Scientist: The target is D-threitol dehydrogenase from Actinomycetes.

Target sequence: MSPADTVVVTGAGKGIGTAIAHRLAADGRHVWCVDVLADRAEETARALREAGGEATGAHCDVGDPGSVTALWDRLAVAGPVSGLVNNAAVFPRGAALEIGLAEWQQVLAVNLTGAFLMCQAFARQASGSGAVVNVASGQAFRPLAGGAHYAAAKAGLVNLGRVLALEWGPLGLRVNTLVPGLVPSDQSRAAVDDAGFAAQATITPLGRLATPAEVAEGAATLLSASFVTGQVLVVDGGVLRL

Starting binder: SKYYDFDDDEFQNFILEFLANLLDFAKTKEAKELIRQAMYDFEKNGGSSGDSSSFDWSEILEVIQEAR

In silico complex, binder last:
Amino acid sequence: MSPADTVVVTGAGKGIGTAIAHRLAADGRHVWCVDVLADRAEETARALREAGGEATGAHCDVGDPGSVTALWDRLAVAGPVSGLVNNAAVFPRGAALEIGLAEWQQVLAVNLTGAFLMCQAFARQASGSGAVVNVASGQAFRPLAGGAHYAAAKAGLVNLGRVLALEWGPLGLRVNTLVPGLVPSDQSRAAVDDAGFAAQATITPLGRLATPAEVAEGAATLLSASFVTGQVLVVDGGVLRL
Amino acid sequence: SKYYDFDDDEFQNFILEFLANLLDFAKTKEAKELIRQAMYDFEKNGGSSGDSSSFDWSEILEVIQEAR
Repeated sequence: MSPADTVVVTGAGKGIGTAIAHRLAADGRHVWCVDVLADRAEETARALREAGGEATGAHCDVGDPGSVTALWDRLAVAGPVSGLVNNAAVFPRGAALEIGLAEWQQVLAVNLTGAFLMCQAFARQASGSGAVVNVASGQAFRPLAGGAHYAAAKAGLVNLGRVLALEWGPLGLRVNTLVPGLVPSDQSRAAVDDAGFAAQATITPLGRLATPAEVAEGAATLLSASFVTGQVLVVDGGVLRL
Repeated sequence: SKYYDFDDDEFQNFILEFLANLLDFAKTKEAKELIRQAMYDFEKNGGSSGDSSSFDWSEILEVIQEAR
């Protein structure tokens, strides 16, 4: 690891991405909080700095190759990057017979191609060590109707990570996939009452839904575990039983 | 917008995955039908959390506990 232990987190402007950014800053890393919404990226970075960490907010649309190039040009000037968390994603729904090509291409551009472009740029700037965490979904393994493009992209991301682990191991780079379980939001807590959460608890071996911090712990673990590469870590309390 | 409404899309996916997990564990045809109908009603109504009159979490809990 270089003296400037910099990590990049995409989709850092809310939810799991924010939780990952907070955890990595608390671990002492300089976190580049990246989001397509520049204001949200800076909001996260400011919160991290107010908590005593080092952070930079940056705009990037990972589905736009020019935007990815611009981000990594800035990172090259800032110093070496030791970690990358690909968390940016879009989640539209549609029946497979009704998904238009433009929507299909957009989902793949953000959820699969964008992660690949970020990985490629990271590896080209790495100096003999580093780690990638790709954030996938349970839908990569257990499908939902209405999620054809999303599931295809996330399944592709899982196996892409395995290929990159094989090719980049000789470069000292590790690549792993994180699969978060359900994490409640304020909106989901308003929509699901105590009985609904009790039903979920009943089927979950650990008896509850994960917190954002527990998912972030999984990402931090994969970034730091020196002999773990090409793997998939599911953080869902045991529901999927993969 | 339909391409980038993260909040609405994420909420819809959360609820549908929530119900799909329950469906995977449901053991009886009656429990499966109840949960499938909840999923259908949620999507038909646009995935809103505001109107839950056709969405009975207590009944879902009961059928999940019976199926264990």

Colleague: All structures and binding effects here are computed, not measured.

Scientist: Gain, loss or no change from Phe6→Met with Phe18→Met in the binder?

Colleague: No real change is predicted, so the starting binder remains the parent, our running best. Loop residue Met6 trades the target's Lys14, Ala89 and Val90 for Ser185. In the first helix, Met18 still reaches the target's Leu182, Val192 and Phe197, suggesting that a flexible hydrophobic chain can replace the ring.

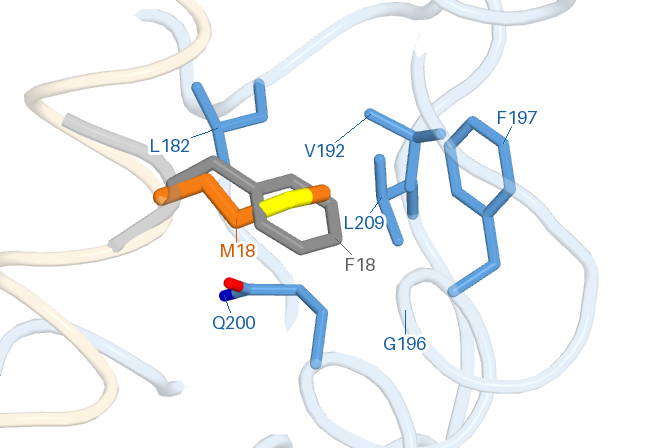
Phe18→Met near target Leu182, Val192 and Phe197, with the old side chain gray, the new orange and target residues blue. In every panel, a dashed line is a polar contact in that particular model; the text follows the consensus of the predictions, so the two can differ.

Scientist: Is binding preserved if Ala20→Gly joins those two changes?

Colleague: Yes, essentially preserved in the model, and the parent stays. The methionines behave as before. Ala20 only grazes the target's Arg142 and Leu144, so its methyl group probably contributes little here.

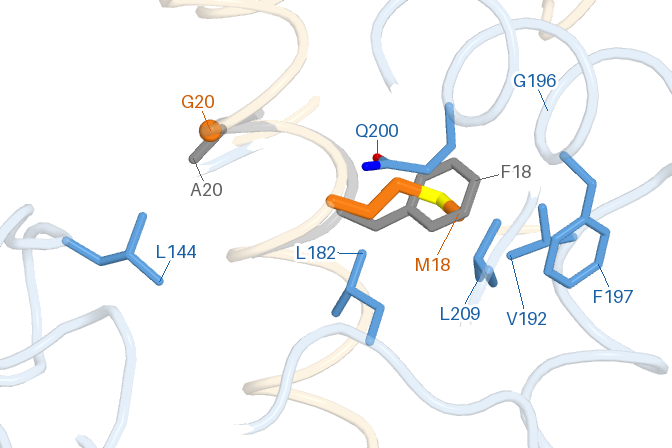
Phe18→Met and Ala20→Gly with target Leu144, Leu182 and Phe197.

Scientist: Consider Tyr4→Leu, Phe11→Gln and Phe14→Asn. Do they raise, lower or preserve binding?

Colleague: They lower predicted binding. Leu4 lets go of the target's Val90. Gln11 hydrogen-bonds to the target's Gln187 backbone but leaves Ser188 and Ala191. Phe14 lies against the target's Leu182, Val183, Pro184 and Ser188, whereas small, polar Asn14 hardly reaches Leu182. Lost nonpolar coverage is the likely cost.

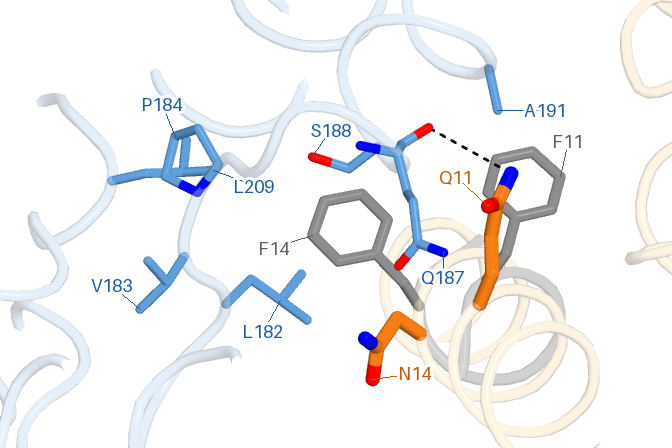
Phe14→Asn and Phe11→Gln with target Leu182, Pro184 and Gln187.

Scientist: Do Phe6→Met, Asn21→Tyr and Ser49→Ile weaken binding?

Colleague: No, they strengthen it in the prediction, and this becomes the parent. Position 21 gives up hydrogen bonds to the target's Arg142 and Gln200, but its new ring rests against Arg142, Leu182, Val239 and Leu240. In the third helix, Ile49 covers the target's Gln187, Ala190 and Ala191, where serine barely reached. Met6 meets the target's Ser185 and makes a backbone hydrogen bond with Gln187. Added nonpolar contact plausibly helps, though no change is isolated.

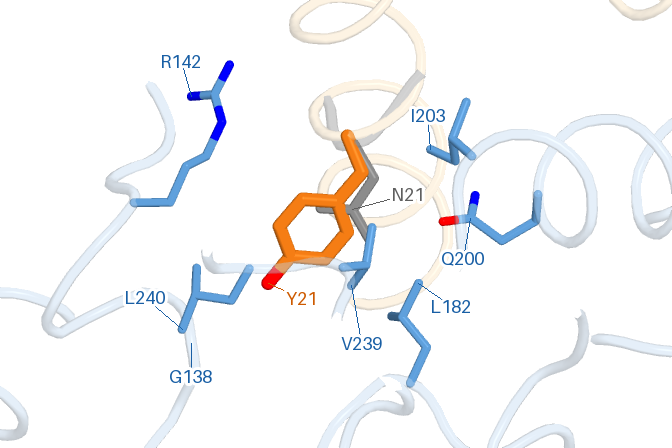
Asn21→Tyr with target Arg142, Leu182, Val239 and Leu240.

Scientist: Gain, loss or no change from Phe25→Tyr with Ser52→Ala?

Colleague: A predicted gain, so both carry forward into the new parent. Tyr25 leans on the target's Ile203 just as phenylalanine does, while Ala52 loses a hydrogen bond to the target's Ala191 backbone. Binder Phe11 picks up the target's Ser188, but the contacts don't clearly explain the improvement.

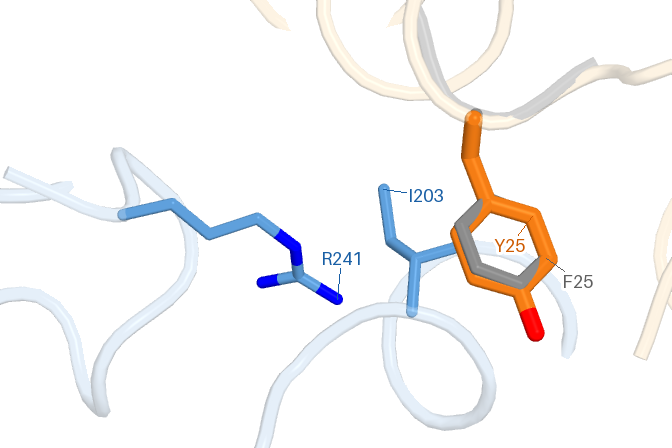
Phe25→Tyr with target Ile203 and Arg241.

Scientist: Is binding preserved with Asp24→Lys, Glu43→Asp and Ala52→Val?

Colleague: No, predicted binding is greatly reduced. Asp24 forms a salt bridge with the target's Arg142, and lysine puts a positive charge beside that arginine instead. Asp43 keeps the bridge to the target's Arg93, and Val52 adds contact with Ala191 and Val192, so the charge reversal is the leading suspect.

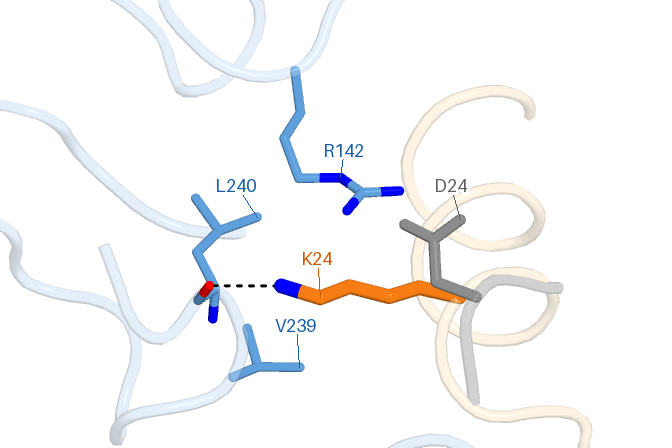
Asp24→Lys with target Arg142, Val239 and Leu240.

Scientist: Consider Ile15→Thr with Asp24→Pro. What happens to binding?

Colleague: It falls sharply in the model. Thr15 loses a faint touch on the target's Ala191 and Val192, and Pro24 abandons the bridge to Arg142. Proline also lacks the backbone NH a helix needs, so it may distort the first helix.

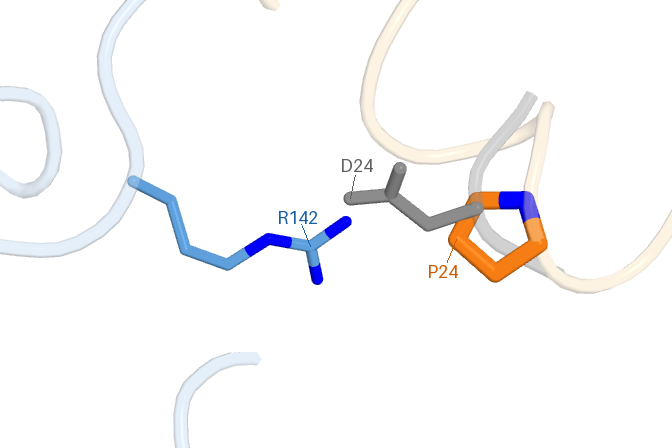
Asp24→Pro with target Arg142.

Scientist: Do Met6→Arg, Leu22→Met and Ser58→Thr weaken binding?

Colleague: No, predicted binding looks unaffected, and the parent is kept. Arg6 leaves the target's Ser185 and Gln187 and only brushes Lys14. Met22 stays on the target's Ala199, exchanging Ile203 for Gln200, and position 58 remains marginal beside Ala195. These positions seem to allow some latitude.

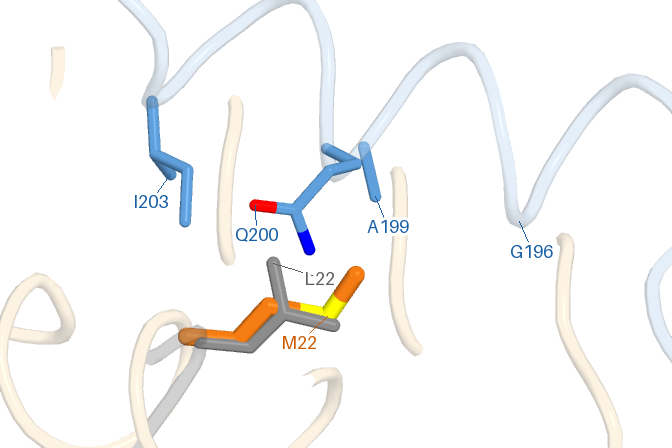
Leu22→Met with target Ala199, Gln200 and Ile203.

Scientist: Gain, loss or no change from Asp9→Glu with Phe18→Tyr?

Colleague: A predicted loss. Glu9 keeps the target's Phe91 and adds Pro92. Tyr18 retains most of phenylalanine's contacts and hydrogen-bonds to the backbone of the target's Gly196 and Phe197. The contacts don't explain the loss, although burying a hydroxyl may cost more than those bonds repay.

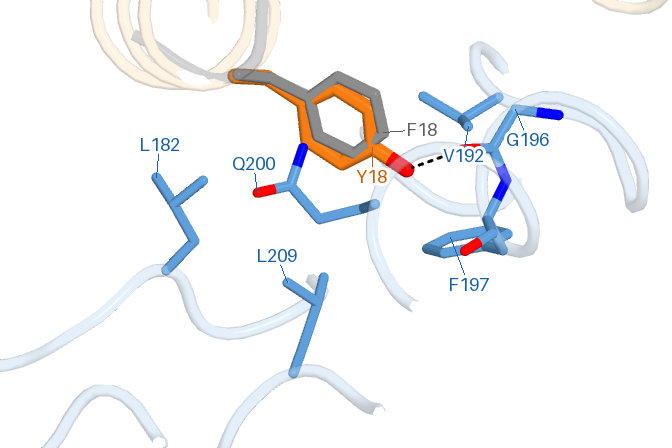
Phe18→Tyr with target Leu182, Gly196 and Phe197.

Scientist: Is binding preserved with Asp24→Asn and Ala52→Leu?

Colleague: No, it's predicted to be much weaker. Asparagine is about aspartate's size but uncharged, and the bridge to the target's Arg142 disappears. Leu52 presses on the target's Ala191, while binder Ser53 loses its backbone hydrogen bond there. Every replacement of Asp24 so far points to a need for its charge, though bulk at 52 may also hurt.

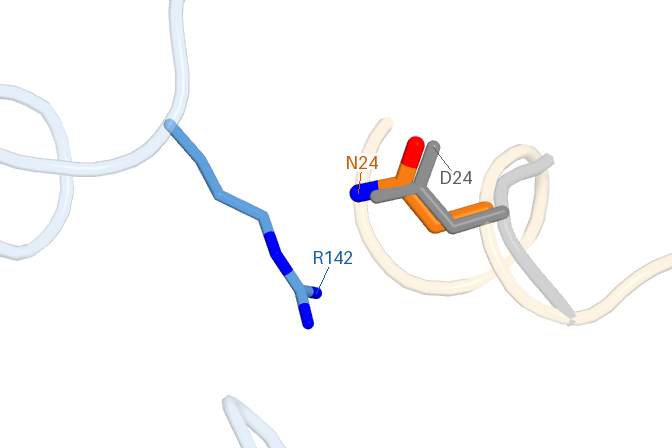
Asp24→Asn with target Arg142.

Scientist: Consider Tyr3→Asp, Glu17→Asn and Ile49→Asn. Do they raise, lower or preserve binding?

Colleague: They lower it, by prediction. Tyr3 lies along the target's Ser185, Asp186 and Arg189, hydrogen-bonding to the arginine, whereas Asp3 brings a like charge near Asp186. Asn17 shifts from the target's Leu182 to Gln139 and Leu144, and Asn49 keeps only Ala191. Repulsion and lost packing could both contribute.

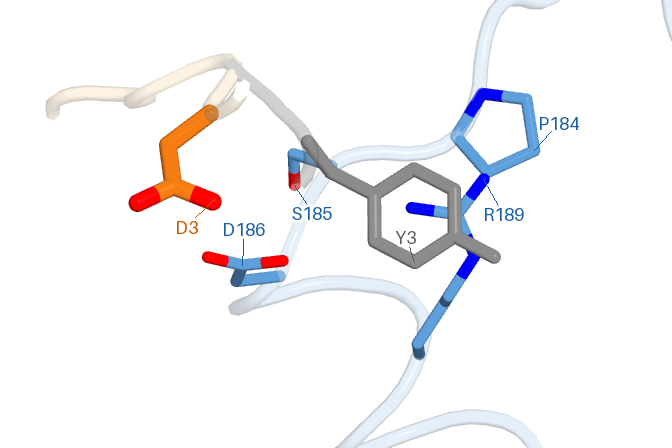
Tyr3→Asp with target Ser185, Asp186 and Arg189.

Scientist: Do Tyr4→Phe and Leu22→Gln weaken binding?

Colleague: Yes, the model says they do. Phe4 keeps the target's Gly15, Val183 and Pro212 and adds Ile16 and Ser185, but the backbone hydrogen bond with Asp186 goes. Gln22 leaves the target's Ala199 and hydrogen-bonds to Gln200, which loses its bond to binder Phe18. Since methionine is tolerated at 22, polarity may be the problem.

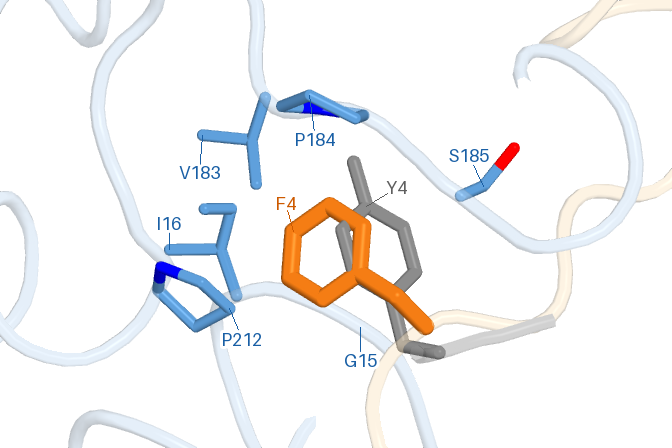
Tyr4→Phe with target Gly15, Ile16, Val183 and Pro212.

Scientist: Gain, loss or no change from Ser1→Asp, Glu10→Met and Phe18→His?

Colleague: A loss is predicted. Asp1 gains only a glancing contact with the target's Leu37, and Met10 cannot keep the salt bridge to Lys14. His18 hydrogen-bonds to the target's Gly196 and Gln200 but leaves Leu182, Val192 and Phe197, probably a poor trade on a nonpolar patch.

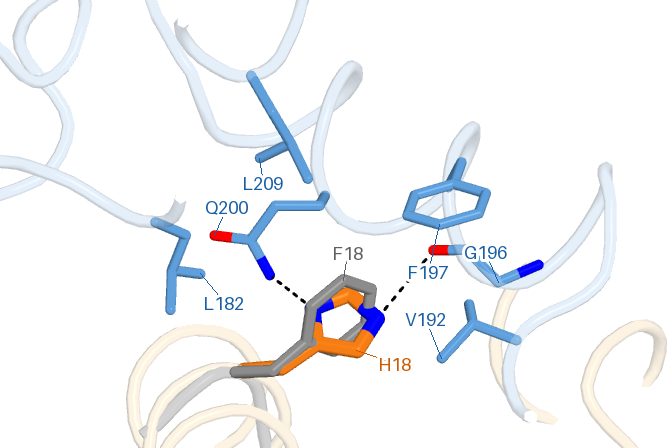
Phe18→His with target Leu182, Val192, Gly196 and Gln200.

Scientist: Is binding preserved with Leu16→His and Ile60→Arg?

Colleague: No, computed binding drops steeply. His16 stays against the target's Arg93 and adds a hydrogen bond, while Arg60 loses only a slight touch on Ala199. That hardly explains it. Binder Ile49 also slips off the target's Ala190 and Ala191, so perhaps arginine disturbs how the binder's helices fit together.

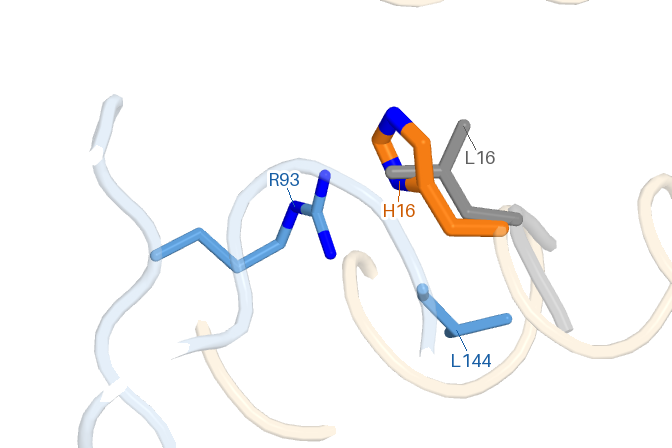
Leu16→His with target Arg93 and Leu144.

Scientist: Consider Glu10→Ser, Phe14→Leu and Phe18→Val. What do they do to binding?

Colleague: They lower it greatly in the prediction. Ser10 loses the bridge to the target's Lys14. Of the target residues the rings cover, Leu14 keeps only Ser188 and Val18 only Leu182. Both remain hydrophobic, which suggests that reach matters too.

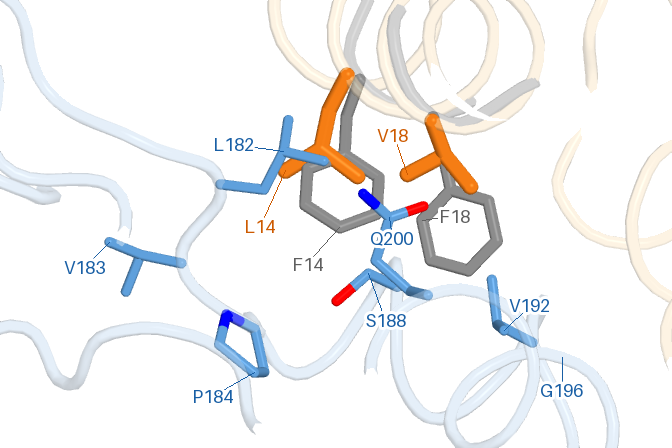
Phe18→Val and Phe14→Leu with target Leu182, Pro184, Ser188 and Val192.

Scientist: Do Phe14→Lys and Leu22→Phe weaken binding?

Colleague: Yes, predicted binding is far weaker. Phe22 keeps the target's Ala199 and Ile203 and adds Gln200, but charged Lys14 withdraws almost entirely from the patch around Leu182. Neighboring binder Asn13 also loses its hydrogen bonds to the target's Phe91 and Arg93. Losing the ring at 14 seems the likelier cause.

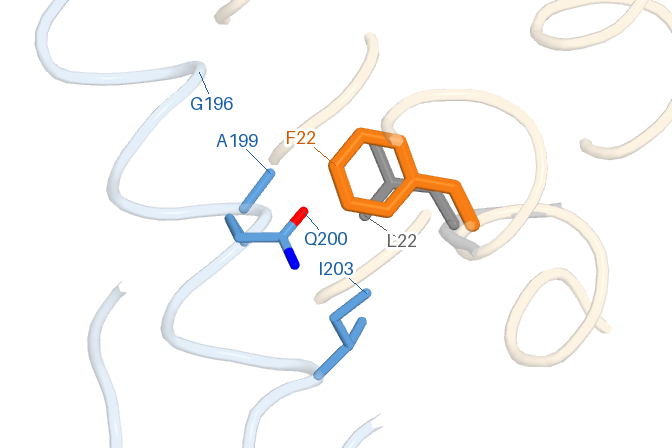
Leu22→Phe with target Ala199, Gln200 and Ile203.

Scientist: Which design is best overall?

Colleague: The one carrying Phe6→Met, Asn21→Tyr, Ser49→Ile, Phe25→Tyr and Ser52→Ala. It is predicted to bind far better than the start, with a confidently modelled interface.

Its sequence: SKYYDMDDDEFQNFILEFLAYLLDYAKTKEAKELIRQAMYDFEKNGGSIGDASSFDWSEILEVIQEAR

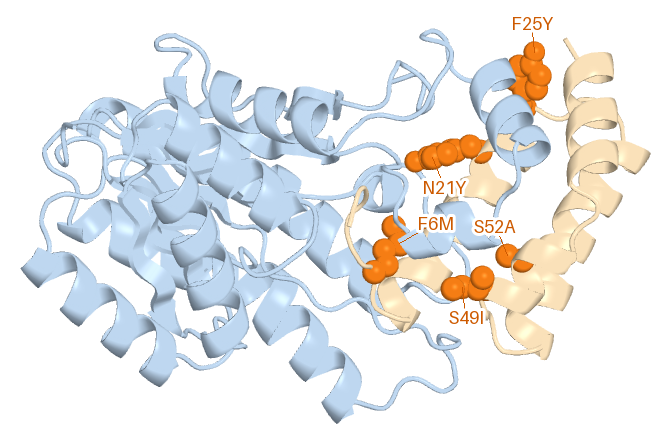
The whole final complex, with the target pale blue, the binder pale orange and side chains that differ from the start as orange spheres.

Scientist: What does this target want from a binder?

Colleague: The predictions favor a first helix that lays large side chains over the surface around the target's Leu182: phenylalanine at binder position 14, phenylalanine or methionine at 18, and tyrosine at 21. They also favor leucine or methionine at 22 and tyrosine at 25, with Tyr3, Tyr4, Phe11 and Ile49 extending the contact. Binder Trp57, Leu61 and Ile64 add nonpolar packing, but are untested.

Around that core, the predictions favor acids facing the target's positive residues: Asp24 at Arg142, Glu10 at Lys14 and Glu43 at Arg93. They disfavor small or polar side chains at 14 and 18, losing the charge at 24, an acid beside the target's Asp186, and trading nonpolar coverage for hydrogen bonds. Because the changes come in groups, each single-position preference remains an inference.